The target was an RNA-binding S4 domain-containing protein from Rhabditomorpha.

Target sequence: MLLLLPRFALCTRRTLASTTSALLKEKKSTSSAKNVEIGDDGLPKDYKLKTLRAGSRRLDTFVNRATGQSSSEVIKLIMQGKVRVNDEVFTKKAYNICQDDVIEVWKSPFADNAALANVERTEIVSYEVTDQGYNFEVKSWKNFLSDNWRSSQ

Starting minibinder sequence: SLEEVEQELLKKFKHHPKLQKQVYIIFKLLRELRKNRNNKKVAGQILFVLNYDIKKLERMMKKNGFSKKEIKEVIEKIYDQIFKILQ

This is the structural model for those sequences.
Amino acid sequence: MLLLLPRFALCTRRTLASTTSALLKEKKSTSSAKNVEIGDDGLPKDYKLKTLRAGSRRLDTFVNRATGQSSSEVIKLIMQGKVRVNDEVFTKKAYNICQDDVIEVWKSPFADNAALANVERTEIVSYEVTDQGYNFEVKSWKNFLSDNWRSSQ
Amino acid sequence: SLEEVEQELLKKFKHHPKLQKQVYIIFKLLRELRKNRNNKKVAGQILFVLNYDIKKLERMMKKNGFSKKEIKEVIEKIYDQIFKILQ
């Protein structure tokens, strides 16, 4: 039953991490000359820490503030399935944003492979109530490479 | 094979819809990797996105109370599929 031995031989965290890292480095070096430092969570470290001010916690209000697009354009984005909240495509503009939510706004298919997409990713770290509404502390990636959830594949 | 492993993991996570969604995202990317395995640039880009999504699955399993052994077993199955595709 030699197939079970490789599984146990890879139980050490160091051995698994070393094998994974070598494979990813080899394929990464052939894909692009662009390298961005990657955190322990697998996310690029090129995000910006921002405070976004909004009058409400509604998804449409938040996306308006995050993208700078008009209310009517934001409604179009949401209804076209271009907004994903915590991996679910949302068509409800009135969803209330919570701490730890991840909001992804689809921008375009990736030029090299349409199975991937360029996405504006915003991670809600925290928020506080103010006399004028809410202050959201966020991590913002303007150009995040993700799966293309709008691809037919 | 790839489809069999996906169904095995979906059954394992039958009471965890969010984990099932993450498995689907990963296996959609694995099918795309299989299609593009001979294009080093495209395969590398898919592997880059897979790295994030696999680490995300690991974190989600930890939050749902899976043991280190269970998590390692799932992650190894996914890496085994990557190695098979790239052979």

All structures and outcomes described here were computed, and none was tested at the bench.

## Mutant 1: positions 49, 59 and 77

The combination p.Val49Phe + p.Arg59Lys + p.Lys77Trp ranked far below the starting design. In the binder's third helix, Val49 had rested against target Leu116, Leu145 and Ser146, and Arg59 had hydrogen-bonded to the backbone of target Asp41. Binder Lys77 had no regular partner. The mutant could not be placed reliably on the target. A phenyl ring may have overfilled the space that suited valine, but the loss could not be assigned to any one mutation.

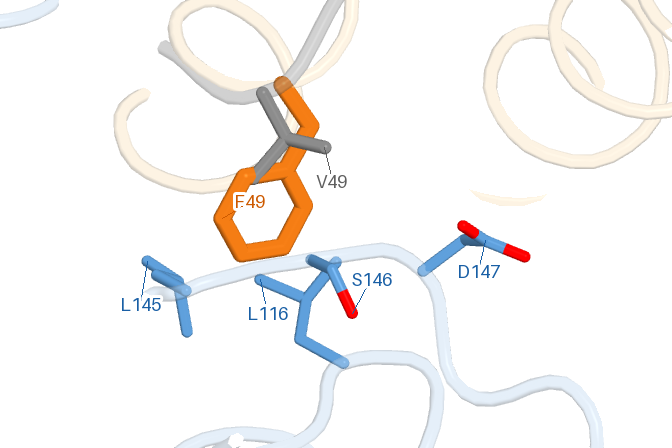
The p.Val49Phe variant laid onto the earlier pose, with the old side chain in gray, the new one in orange, and target Leu116, Leu145, Ser146 and Asp147 in blue. Here and below, any dashes link polar atoms that lie close in one sampled model; the discussion ignores those that don't recur across predictions.

## Mutant 2: position 59

On its own, p.Arg59Asp gave a poorer predicted binder than the starting design. Arginine had lain against target Asp41 and bonded to its backbone, whereas aspartate made no lasting contact. The shorter side chain cannot donate that hydrogen bond, and its charge probably suited the acidic target loop poorly. New packing between binder Tyr79 and target Leu16 did not compensate.

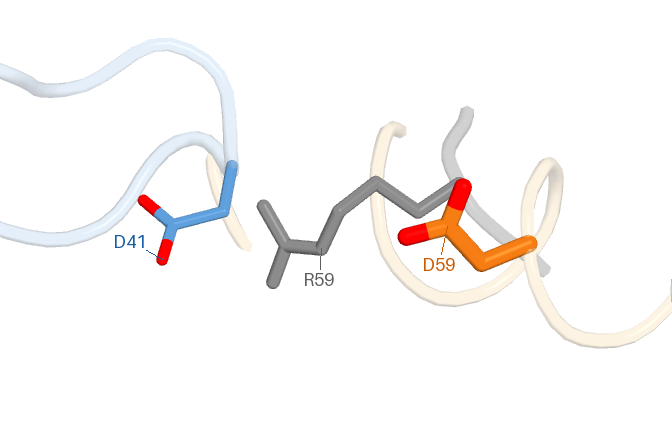
The site of p.Arg59Asp, with target Asp41.

## Mutant 3: positions 21, 22 and 76

The mutant p.Lys21Gly + p.Gln22Leu + p.Glu76Asp scored above the starting design and became the current lead. Binder Lys21 had only grazed target Asp87 and Glu88, and glycine gave up even that. Binder residue 22 stayed at the fringe of target Asp87, while neither acid at position 76 engaged the target consistently. These contacts did not explain the gain.

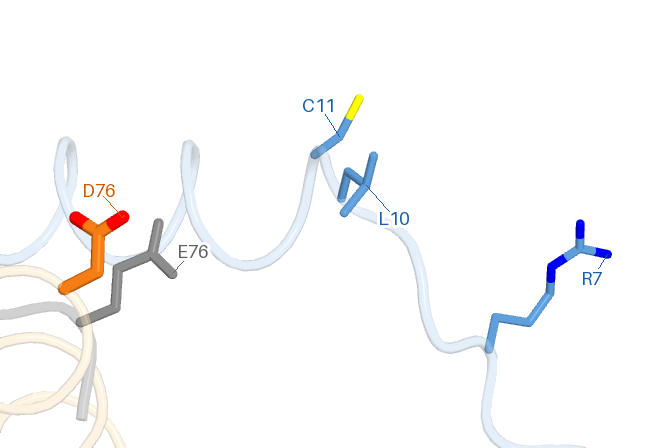
The site of p.Glu76Asp, with target Arg7, Leu10 and Cys11.

## Mutant 4: positions 25 and 52

The pair p.Ile25Ser + p.Tyr52Asn was strongly disfavored by the calculation relative to the current lead. Binder Ile25 had lain against target Asp87 and Asp147. Binder Tyr52 had fitted against target Gly42, Leu43 and Phe144 while hydrogen-bonding to Arg121. No dependable arrangement emerged for the mutant, plausibly because the small polar replacements could not cover the same surface.

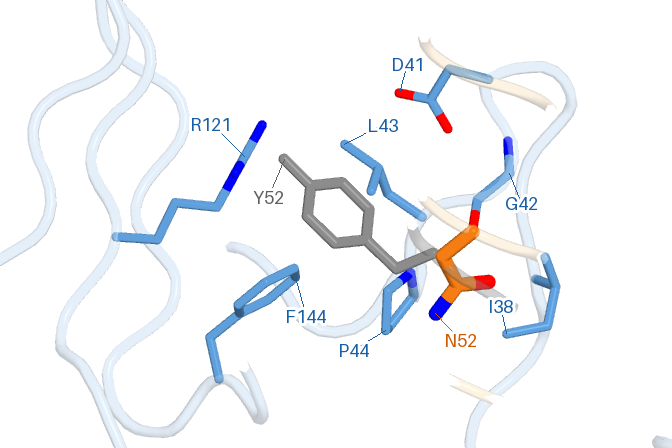
The site of p.Tyr52Asn, with target residues including Gly42, Leu43, Arg121 and Phe144.

## Mutant 5: position 25

With p.Ile25Arg, the design ranked about level with the current lead, which was retained. Arginine preserved the packing against target Asp87 and Asp147 and added salt bridges to both, but it also approached the like-charged target Arg84. Elsewhere, binder Phe48 gained contact with target Leu145, while binder Lys28 lost its hydrogen bond to target Asn148 and binder Lys40 its salt bridge to target Glu26. Gains and losses apparently cancelled.

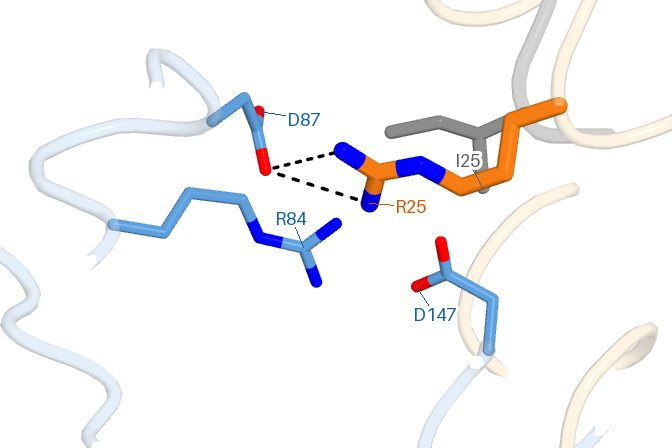
The site of p.Ile25Arg, with target Arg84, Asp87 and Asp147.

## Mutant 6: positions 22 and 83

Introducing p.Leu22Ile + p.Phe83Ile left the ranking essentially unchanged, and neither mutation was kept. Either isomer at binder position 22 merely brushed target Asp87. In the binder's fourth helix, Phe83 had met target Leu16 and Thr19, whereas isoleucine met Thr12. Binder Lys40 and Asn51 lost their respective contacts with target Glu26 and Leu24, suggesting that this part of the interface could rearrange at little cost.

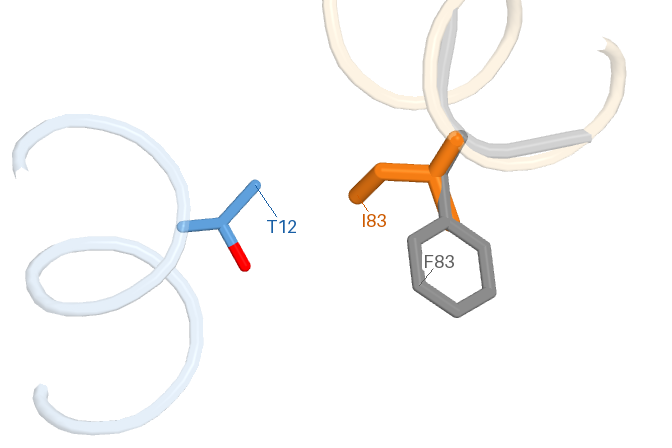
The site of p.Phe83Ile, with target Thr12 and the old binder laid onto the new pose.

## Mutant 7: positions 28, 29 and 48

The mutant p.Lys28Arg + p.Leu29Arg + p.Phe48Trp was a much poorer predicted binder than the current lead. Binder Lys28 had hydrogen-bonded to target Asn148, Ser151 and Gln153, binder Leu29 had touched target Asp147, and binder Phe48 had leaned on target Ile38 and Pro44. The mutant's placement was too uncertain to yield contacts. Crowding by the larger indole or burial of a charge at position 29 could have been responsible.

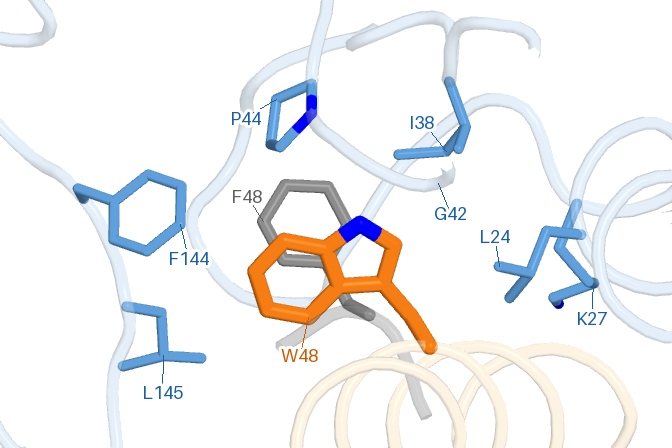
The site of p.Phe48Trp, with target residues including Leu24, Ile38, Pro44 and Phe144.

## Mutant 8: positions 25, 48 and 79

Together, p.Ile25Asn + p.Phe48Gln + p.Tyr79His scored far below the current lead. All had been packing positions in the binder: Ile25 against target Asp87 and Asp147, Phe48 against target Ile38 and Pro44, and Tyr79 against target Thr20. The calculation found no convincing complex. Loss of nonpolar surface was a likely cause, although the individual contributions remained unresolved.

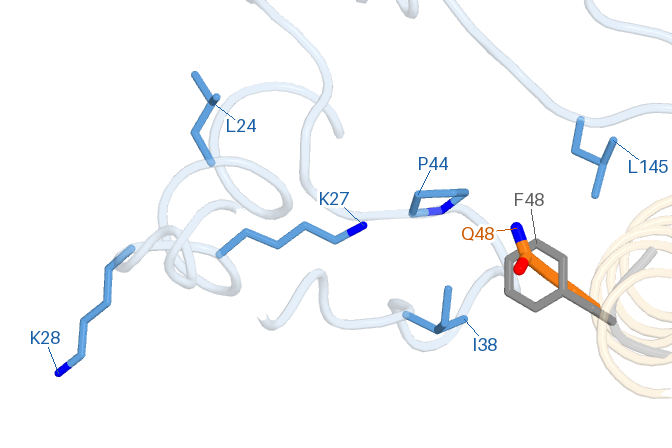
The site of p.Phe48Gln, with target residues including Leu24, Ile38, Pro44 and Leu145.

## Mutant 9: position 24

The mutation p.Tyr24Phe was neither favored nor disfavored, and the current lead stood. Tyrosine had only skimmed target Gln153, and phenylalanine had no persistent partner, so the hydroxyl appeared dispensable. Binder Phe48 picked up target Leu145, while binder Lys40 and Asn51 parted from target Glu26 and Leu24.

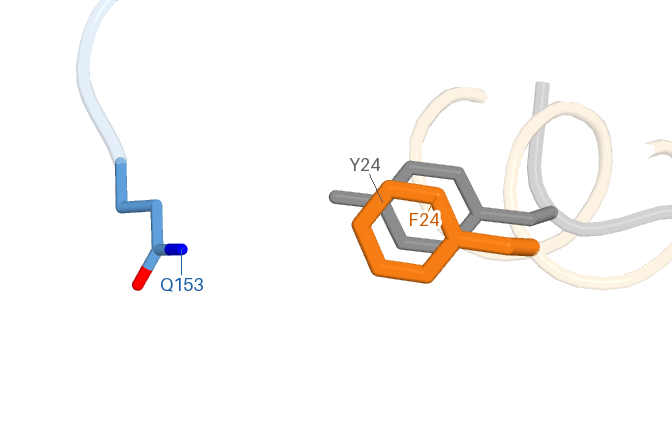
The site of p.Tyr24Phe, with target Gln153.

## Mutant 10: position 28

Tested alone, p.Lys28Arg scored on a par with the current lead and was not adopted. Like lysine, arginine hydrogen-bonded to target Asn148 and Ser151 and lay against Gln153, although a backbone bond shifted from Gln153 to Ser151. This tolerance suggested that the drop in mutant 7 had involved its other mutations.

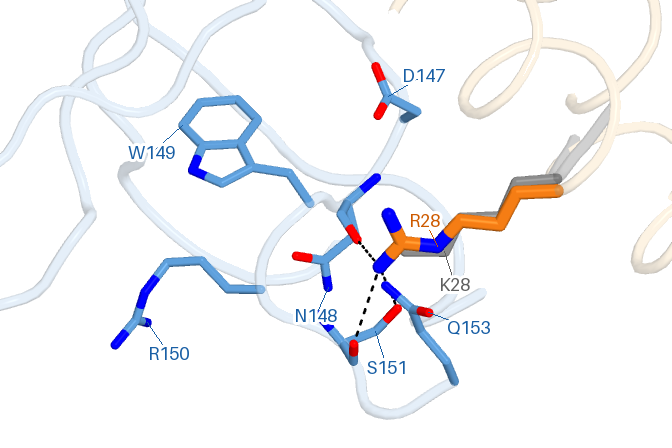
The site of p.Lys28Arg, with target residues including Asn148, Ser151 and Gln153.

## Mutant 11: position 22

By itself, p.Leu22Ile ranked alongside the current lead and was set aside. Contact with target Asp87 remained marginal. As in mutant 6, the links from binder Lys40 to target Glu26 and from binder Asn51 to target Leu24 disappeared without evident penalty, so neither seemed essential.

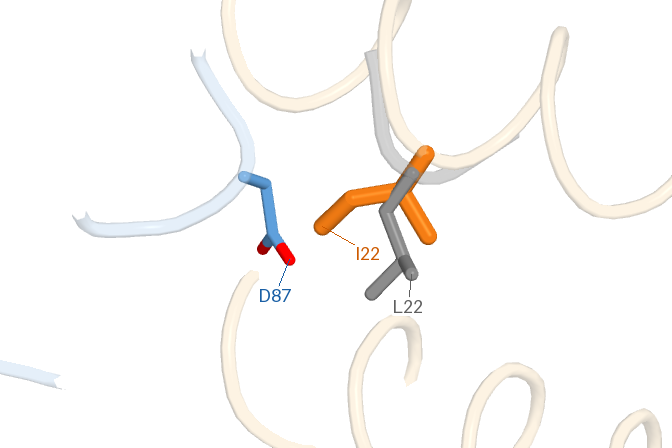
The site of p.Leu22Ile, with target Asp87.

## Mutant 12: position 45

The mutation p.Gln45Ala produced a better predicted binder, which became the current lead. Glutamine had contacted target Lys27 and Phe110 and hydrogen-bonded to Asp112; alanine retained only Phe110. However, binder Glu32 now touched and hydrogen-bonded to target Asn113, and binder Lys41 settled against target Asp112. A small, helix-favoring residue may have let this target loop fit more closely, outweighing the lost hydrogen bond.

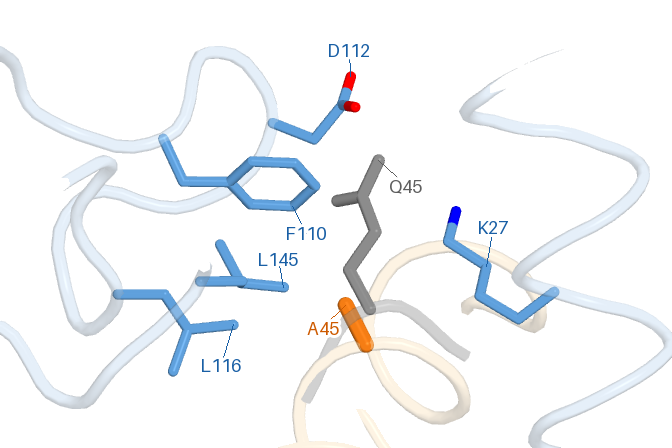
The site of p.Gln45Ala, with target residues including Lys27, Phe110 and Asp112.

## Mutant 13: positions 32 and 52

The pair p.Glu32Leu + p.Tyr52Met ranked lower than the current lead. Leucine kept contact with target Ala115 and reached Leu116, but forfeited the hydrogen bond to Asn113. Methionine lay against target Leu43 and Phe144, without tyrosine's contact with Gly42 or its bond to Arg121. Binder Ile46 and Val49 also lost target Leu116, and binder Phe48 lost target Leu145. Nonpolar contact apparently could not replace the polar anchoring at one or both sites.

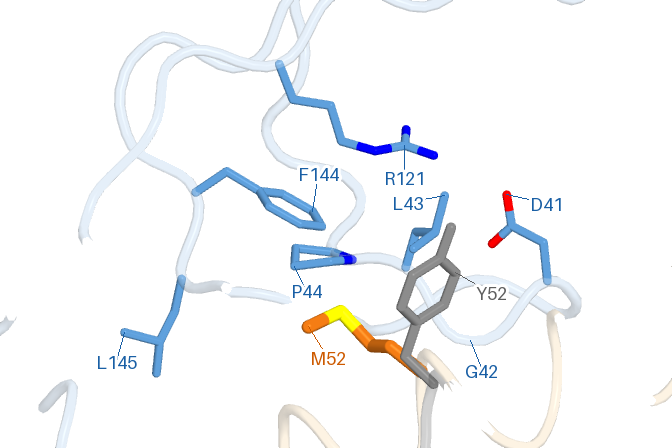
The site of p.Tyr52Met, with target residues including Gly42, Leu43, Arg121 and Phe144.

## Mutant 14: positions 45, 56 and 58

The combination p.Ala45Ser + p.Lys56His + p.Glu58Gln scored about the same as the current lead and was not carried forward. Serine, still small, made only glancing contact with target Phe110 and its surroundings. Histidine replaced lysine's salt bridge to target Asp87 with a hydrogen bond, and glutamine gave up the bridge to target Arg13. Other packing shifted, and new contacts from binder Leu22 and Phe83 to target Asp87 and Thr19, respectively, may have offset the losses.

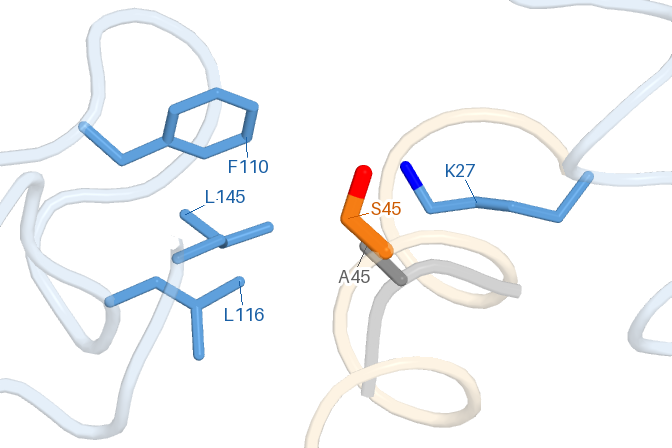
The site of p.Ala45Ser, with target Lys27, Phe110, Leu116 and Leu145.

## Mutant 15: position 31

With p.Arg31Phe, the ranking hardly moved, and the current lead remained. Neither side chain held a contact with the target, which probably explained the indifference to such different chemistry. Target Arg13 exchanged its salt-bridge partner, binder Glu58, for binder Asp76.

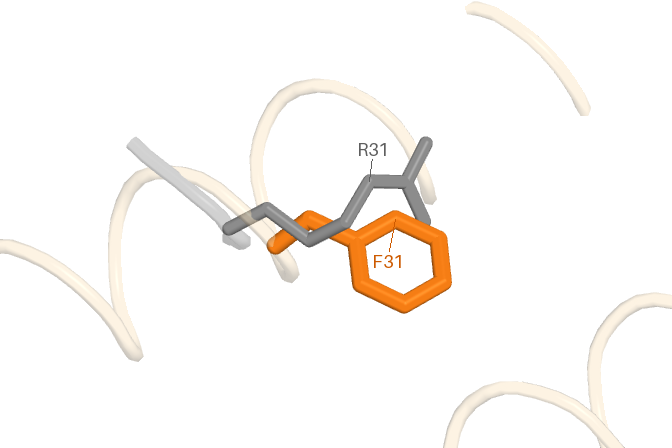
The site of p.Arg31Phe, with no target residue near enough to be drawn.

## Mutant 16: positions 25 and 46

The pair p.Ile25Arg + p.Ile46Leu was favored by the calculation over the current lead, and both mutations were kept. Arginine again added salt bridges to target Asp87 and Asp147 despite nearby Arg84, while leucine, like isoleucine, rested on target Leu116. Binder Phe48 gained target Phe144 and binder Lys55 gained target Asp40, whereas binder Leu29 and Phe83 lost target Asp147 and Cys11. Because p.Ile25Arg had been neutral in an earlier lead, the gain could have reflected Leu46, the pairing, or the presence of binder Ala45.

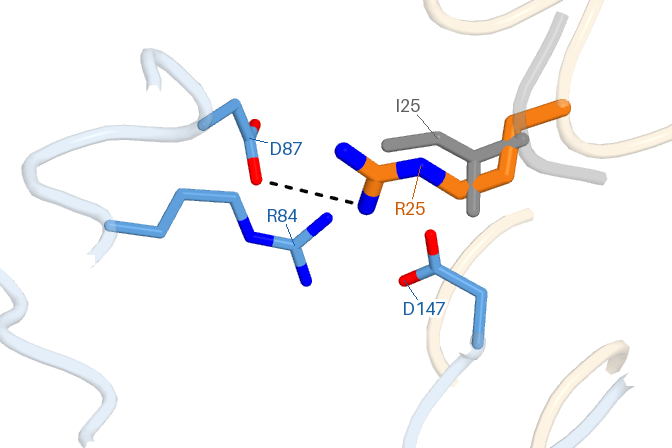
The site of p.Ile25Arg in this mutant, with target Arg84, Asp87 and Asp147.

## The resulting design and the target's preferences

Mutant 16 was the best design overall and ranked far above the start. It carried p.Lys21Gly + p.Gln22Leu + p.Ile25Arg + p.Gln45Ala + p.Ile46Leu + p.Glu76Asp, and its interface was predicted with confidence.

Final sequence: SLEEVEQELLKKFKHHPKLQGLVYRIFKLLRELRKNRNNKKVAGALLFVLNYDIKKLERMMKKNGFSKKEIKEVIDKIYDQIFKILQ

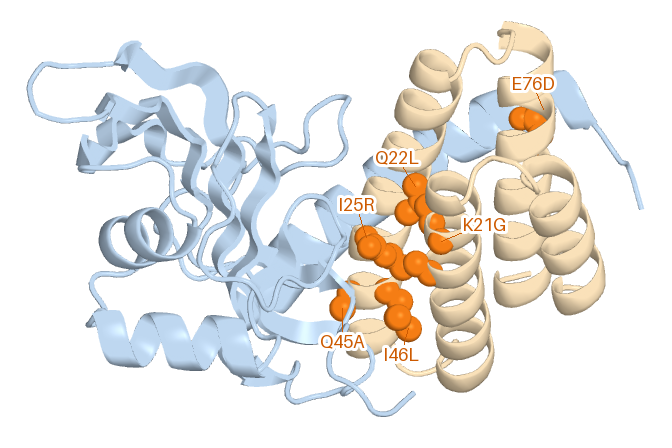
The final complex, with the target in pale blue, the binder in pale orange and the side chains that differ from the start as orange spheres.

The predictions favored a largely nonpolar center on the binder's third helix. Binder Leu46 and Val49 covered target Leu116, and binder Phe48 occupied a patch including target Leu24, Ile38, Pro44, Phe144 and Leu145. Binder Tyr52 combined ring packing with a hydrogen bond to target Arg121. Beside them, position 45 did best with a small side chain facing target Phe110.

Around this center, the favored design met acidic target residues with long, basic side chains: Arg25 and Lys56 at target Asp87, Lys41 at target Asp112, and Lys55 and Arg59 at target Asp40 and Asp41. Binder Glu32 supplied a hydrogen bond to target Asn113, while binder positions 22, 24, 28 and 31 tolerated the single mutations tried.

The predictions argued most directly against aspartate at binder position 59. On the weaker evidence of combined mutations, they also disfavored enlarging residues 48 or 49, making residue 48 polar, replacing Tyr52, and placing a short polar side chain at position 25.